The starting design was a nanobody that lay with its CDR3 along a strand of the target, an Arm DNA-binding domain-containing protein from Alistipes.

Target: MKRTTFSLLFYIRRNKLNKSGEAPVFMRITINGERADASVKRSIVPRLWNTTKGKAVENSKIGKDLNLYLDAISANLLRLQRDMELDGVVVSAHAILDRYLCKNHPERHTIIIQGA

Starting nanobody: EVQLVESGGGLVQPGGSLRLSCAASGVTYSNYDMGWFRQAPGKGREFVATHSREGGSGRTNYADSVKGRFTISRDNAGNSVYLQMNSLRAEDTAVYYCLFMSLRGGRIIRLDIYWGQGTQVTVSS

In silico complex, binder last:
Amino acid sequence: MKRTTFSLLFYIRRNKLNKSGEAPVFMRITINGERADASVKRSIVPRLWNTTKGKAVENSKIGKDLNLYLDAISANLLRLQRDMELDGVVVSAHAILDRYLCKNHPERHTIIIQGA
Amino acid sequence: EVQLVESGGGLVQPGGSLRLSCAASGVTYSNYDMGWFRQAPGKGREFVATHSREGGSGRTNYADSVKGRFTISRDNAGNSVYLQMNSLRAEDTAVYYCLFMSLRGGRIIRLDIYWGQGTQVTVSS
């Protein structure tokens, strides 16, 4: 019996504040012990980040909007993991990240993942 | 740890019927899907049907090639899923795999995917 474990978390890099005092938000993908990190291309003031829950505090529009954005990333990554597993493609954290980044930064010659 | 036990495969004539079963044990997740995939010799794995634990009559999904002939169902008291296969054709010949897929939220979003060992279905005269 084959088992695959996919894990995803979001975190901020508090030591990399921008001019507005915001920390960049990153994601970490782990598949069967292999991990890859990437920016989600958003930032937030550290006071609005809930480290225990791995998401923004939802007492503001800024926090709610960021969490909707992070939820969309989660949905896309879970779909990619499912699609790659179903197609029998070897799934790794870097492979999923590469496909996600290609989808979010389209190039005319980039191979597109088939299916929904 | 989840374990999947598949049964019900065999040899059947075209037009015949078979019922596949998959029992999941060790389930501690609250939100999960179960389903069936198949793989014919020399081909890739093909989606057949899924049944979601959540929701009502809209929880099932089928591949176009089996709609109207195959029915997936679930034992509400246990963690078993069934595939009733009617009007079988030679092209349905394959190893049928049970799939268990669960998602857990929280700080760490976790997706676990389990495959059974497979059960052979052969449709031949």

All structures were computed models of the complex, and all binding outcomes were predictions drawn from them, not measurements. Numbering is sequential along each chain and follows no antibody scheme.

Binder Ile109, Leu111, Ile113 and Trp115 formed backbone hydrogen bonds with target Leu8, Phe6, Thr4 and Lys2, respectively. Beside this strand, binder Met101, Leu103, Leu111 and Ile113 leaned on a target helix bearing Leu78, Gln81, Arg82 and Glu85, while binder Arg107 reached the target loop from Thr51 to Lys53. This design was the first parent sequence, meaning the best so far, from which each mutant was made.

Leu111Arg with Asp112Glu left predicted binding about as it was. Arg111 added hydrogen bonds to target Gln81 and the Leu78 backbone, while Glu112 touched target Thr5 without the aspartate's hydrogen bond. Gains and losses may have cancelled, and the parent sequence stayed.

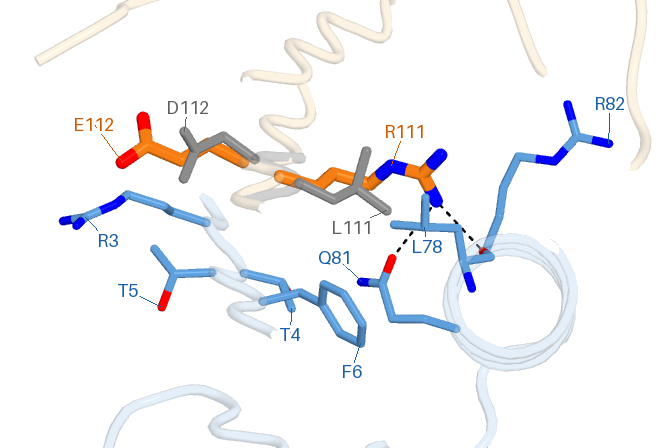
Leu111Arg and Asp112Glu near target Thr5, Leu78 and Gln81, with old side chains gray, new ones orange and target residues blue. Throughout, dashed lines are the polar contacts of just the one model drawn; only those that persist from model to model count as bonds in the text.

For Arg110Trp, Leu111Phe, Asp112Pro and Tyr114Phe, the prediction was far worse binding. The mutant could not be placed reliably, so its contacts were unknown. Proline may have distorted the paired strand, and Phe114 lacked the hydroxyl of a tyrosine that had hydrogen-bonded to target Arg3.

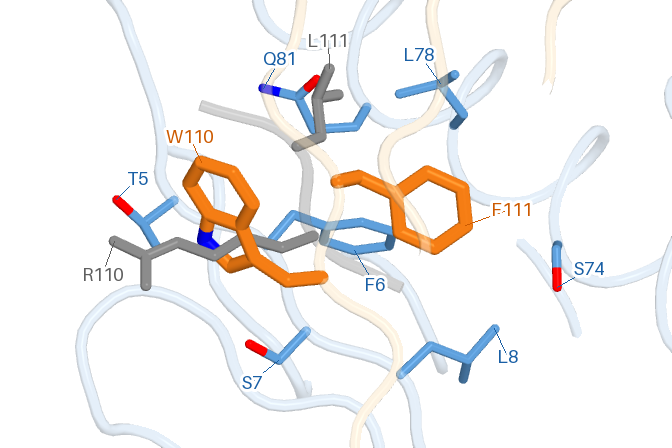
Leu111Phe and Arg110Trp near target Thr5, Phe6 and Leu78.

The Gly106Leu, Arg107His, Leu111Trp and Asp112Ser mutant showed much poorer predicted binding, with no dependable orientation on the target. Tryptophan may have been too bulky for the leucine's place among target Phe6, Leu78 and Gln81, though any of the four mutations could have contributed.

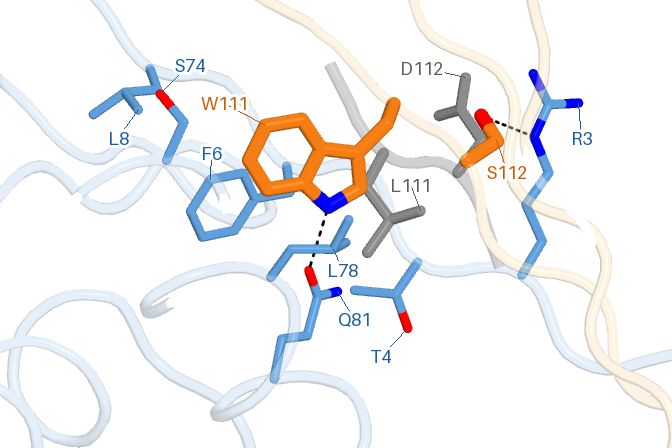
Leu111Trp and Asp112Ser near target Arg3, Phe6 and Leu78.

The predicted effect of Met101Asp, Arg107Pro, Asp112Glu and Ile113Asp was a large reduction in binding. The modeled arrangement was uncertain. Ile113 had rested against target Glu85, so an aspartate there plausibly set two negative charges side by side.

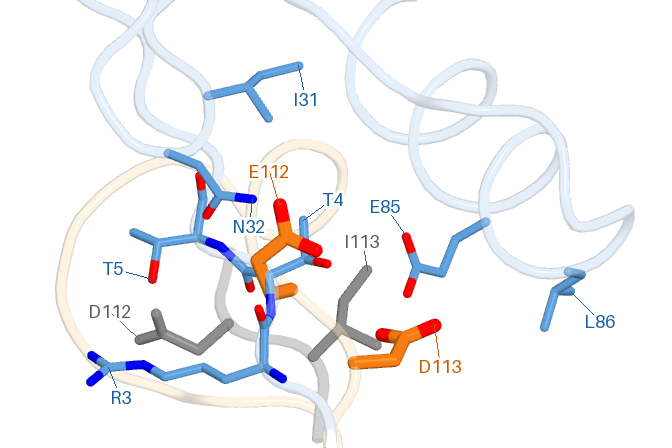
Ile113Asp and Asp112Glu, laid onto the parent sequence's pose, near target Arg3, Thr5 and Glu85.

Together, Gly106Asp, Ile108Tyr, Leu111Met and Asp112His greatly weakened predicted binding. They altered side chains that had met target Leu9, Phe6 and Thr5, but without a trustworthy complex the cause remained unclear.

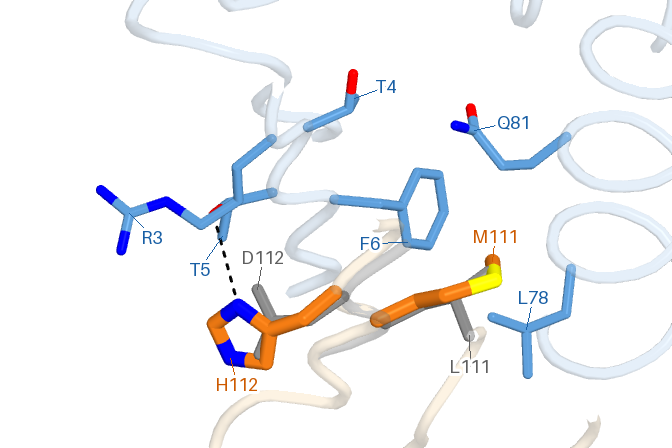
Leu111Met and Asp112His near target Thr5, Phe6 and Leu78.

For Met101Asp with Leu111Arg, the call was better predicted binding. Arg111 kept the leucine's contacts with target Phe6 and Leu78 and hydrogen-bonded to Gln81 and the Leu78 backbone, as suits a long aliphatic stem with a polar tip. Asp101 gave up the methionine's contact with target Arg82, and binder Arg110 and Asp112 lost theirs with target Thr5. Arg111 sat close to the equally positive Arg82, so a nearby acid may have eased repulsion, although Asp101 had no consistent partner here. This mutant became the parent sequence.

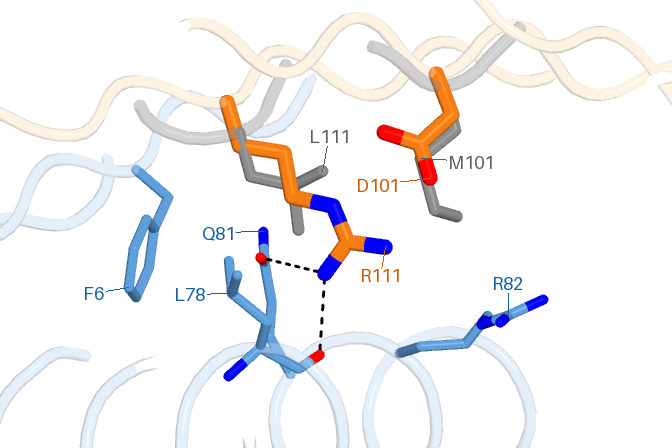
Leu111Arg and Met101Asp near target Phe6, Leu78, Gln81 and Arg82.

The Leu103Ile and Arg107Ser mutant showed essentially unchanged predicted binding and was not kept. Ile103 met target Leu78 as the leucine had. Ser107 held only Lys53 of the target loop, suggesting that the arginine's longer reach mattered little.

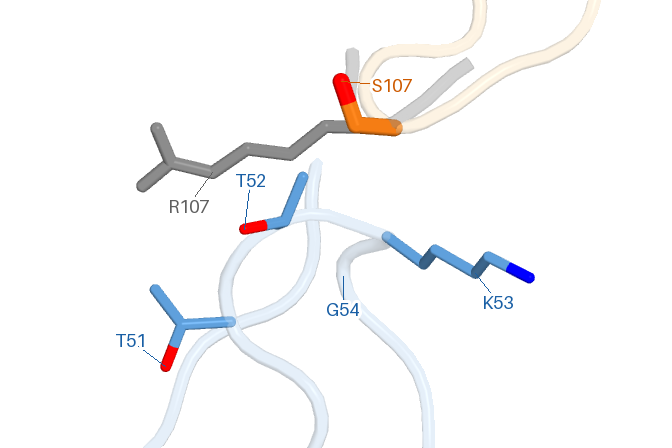
Arg107Ser beside target Thr51, Thr52 and Lys53.

Against the parent sequence, Ile109Leu with Arg111Tyr brought a large reduction in predicted binding. Leu109 preserved the contacts with target Leu8. Tyr111 still lay against target Phe6 and Leu78 but lost the hydrogen bonds to the helix, and binder Ile113 parted from target Glu85. That looser hold on the helix was the likelier cause.

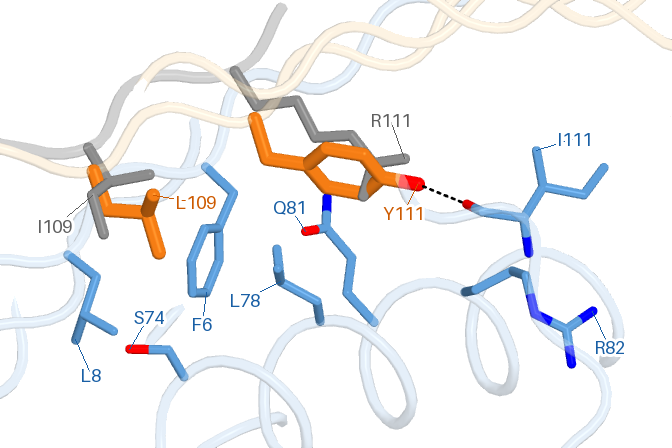
Arg111Tyr and Ile109Leu near target Phe6, Leu8, Leu78 and Gln81.

What Asp33Glu and Asp112Glu did to predicted binding was strengthen it. In CDR1, Asp33 had made no lasting contact, whereas Glu33 formed a salt bridge with target Arg82. Glu112 retained the salt bridge that Asp112 by then made with target Arg3, and also touched Thr5. An extra methylene apparently gave the acids useful reach. Both mutations were carried forward.

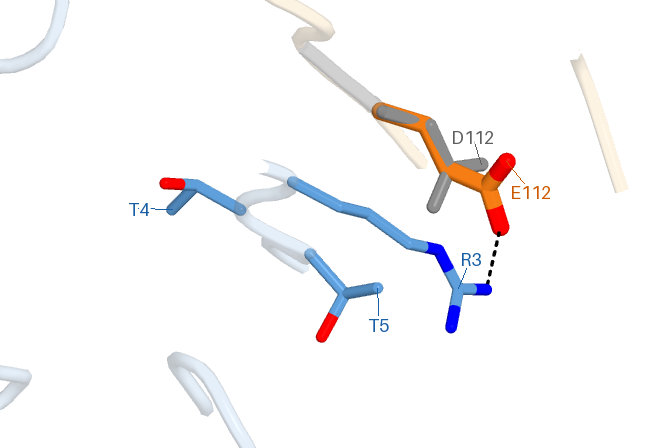
Asp112Glu beside target Arg3, Thr4 and Thr5.

For Glu33Tyr, Leu99Tyr, Ile108Trp and Ile109Thr, the predicted outcome was far worse. Tyr33 lost the salt bridge to target Arg82, and Tyr99 found no partner. Thr109 kept its backbone bond to target Leu8 but lost the hydrophobic contact. Trp108 spread across target Ser7, Leu8 and Leu9, which evidently did not compensate.

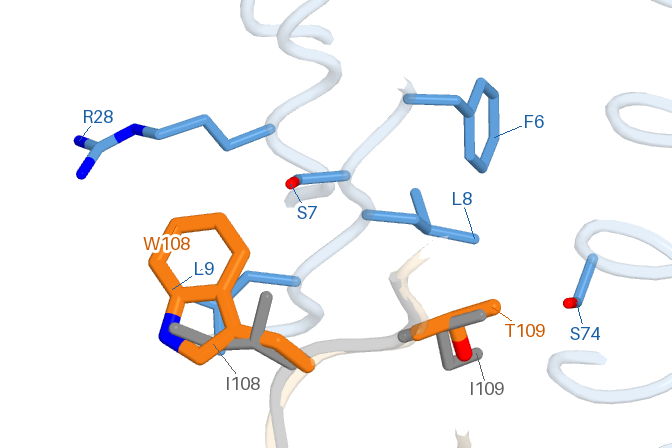
Ile108Trp and Ile109Thr near target Ser7, Leu8 and Leu9.

The Leu99Asp and Arg111Tyr mutant showed far poorer predicted binding and settled into no reliable position. Leu99 had only grazed target Arg82, while Arg111 had gripped the helix. Both Tyr111 mutants had now fared badly, casting suspicion on that mutation without isolating it.

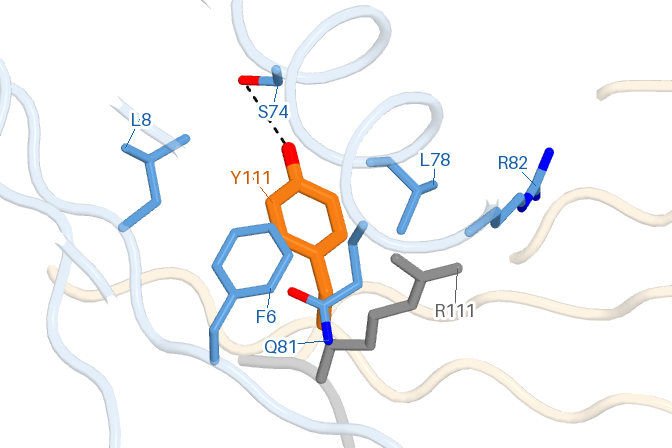
Arg111Tyr near target Phe6, Leu78, Gln81 and Arg82.

The effect of Met34Ile, Arg53Tyr, Gly105Arg and Arg107Val on predicted binding was an improvement. The first three positions had no stable contact with the target before or after, and Val107 kept target Lys53 while giving up Thr52. The contacts did not explain the gain. All four mutations passed into the parent sequence.

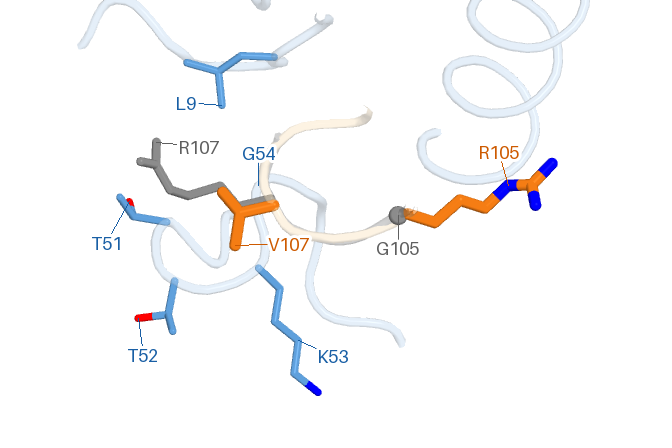
Arg107Val and Gly105Arg near target Thr52 and Lys53.

Val107Ala and Ile108Val left predicted binding much the same and were not adopted. Ala107 still touched target Lys53, and Val108 kept target Leu9 while losing Ser7. These positions seemed to tolerate smaller side chains.

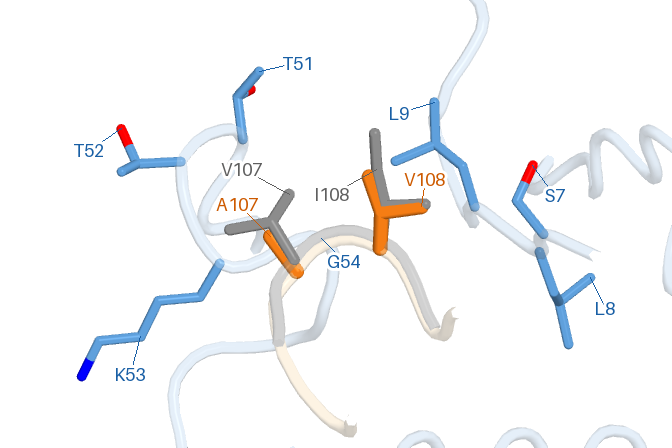
Val107Ala and Ile108Val near target Ser7, Leu9 and Lys53.

For Glu33Leu with Glu112Leu, the call was much weaker predicted binding. The salt bridges to target Arg82 and Arg3 both vanished, as did the hydrogen bond from binder Tyr114 to Arg3. Leucine is similar to glutamate in size but uncharged, which pointed to a need for charge at one or both sites.

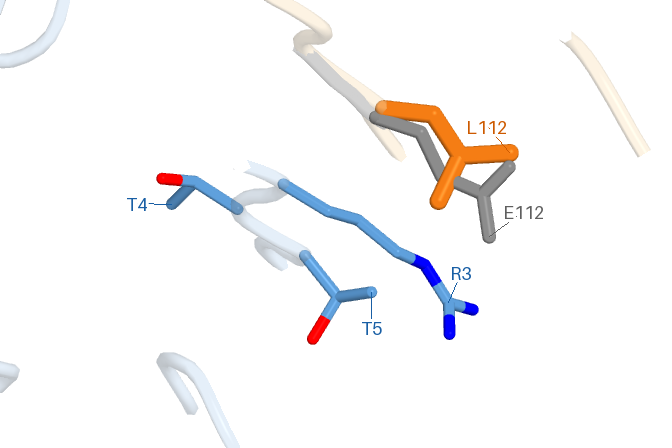
Glu112Leu beside target Arg3, Thr4 and Thr5.

The Arg111Ser and Ile113Leu mutant showed sharply poorer predicted binding. Both residues kept their backbone pairing, but Ser111 no longer reached target Leu78 or Gln81, and Leu113 met target Arg82 in place of Gln81 and Glu85. Strand pairing alone appeared insufficient.

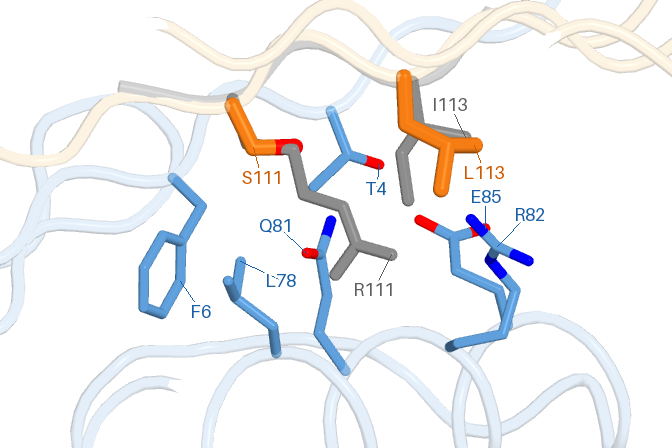
Arg111Ser and Ile113Leu near target Phe6, Leu78, Gln81, Arg82 and Glu85.

The predicted effect of Val107Arg with Arg111Gly was a large loss of binding. Arg107 regained target Thr52, but Gly111 retained only its backbone bond to target Phe6. Binder Arg45 also lost a backbone bond to target Leu86, and binder Ile113 left target Glu85. Removing the side chain that spanned strand and helix probably did most of the damage.

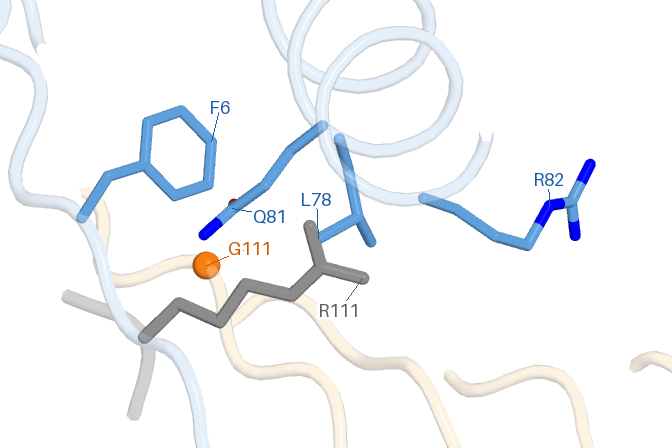
Arg111Gly near target Phe6, Leu78, Gln81 and Arg82.

The best design overall carried Asp33Glu, Met34Ile, Arg53Tyr, Met101Asp, Gly105Arg, Arg107Val, Leu111Arg and Asp112Glu. It was predicted to bind far better than the start, with a confidently modeled interface.

Final nanobody: EVQLVESGGGLVQPGGSLRLSCAASGVTYSNYEIGWFRQAPGKGREFVATHSYEGGSGRTNYADSVKGRFTISRDNAGNSVYLQMNSLRAEDTAVYYCLFDSLRRGVIIRREIYWGQGTQVTVSS

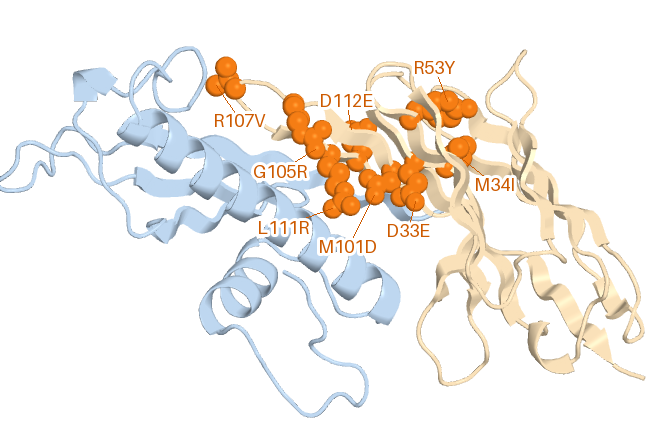
The final complex, with the target pale blue, the binder pale orange and side chains that differ from the start as orange spheres.

The predictions favored a binder that paired its backbone with the target's strand through positions 109, 111, 113 and 115 while its side chains held the neighboring helix. At binder position 111 they favored arginine, which could lie along target Phe6 and Leu78 and hydrogen-bond to Gln81, flanked by hydrophobic isoleucines at 109 and 113. They also favored acids facing the target's arginines: in the final model, binder Glu33 and Asp101 both formed salt bridges with target Arg82, and binder Glu112 with target Arg3. Binder positions 103, 107 and 108 were more forgiving. The changes to avoid, each seen only alongside other mutations, were aromatic or very small residues at 111, loss of the acids at 33 and 112, proline within the paired strand, and polar or acidic replacements for the two isoleucines.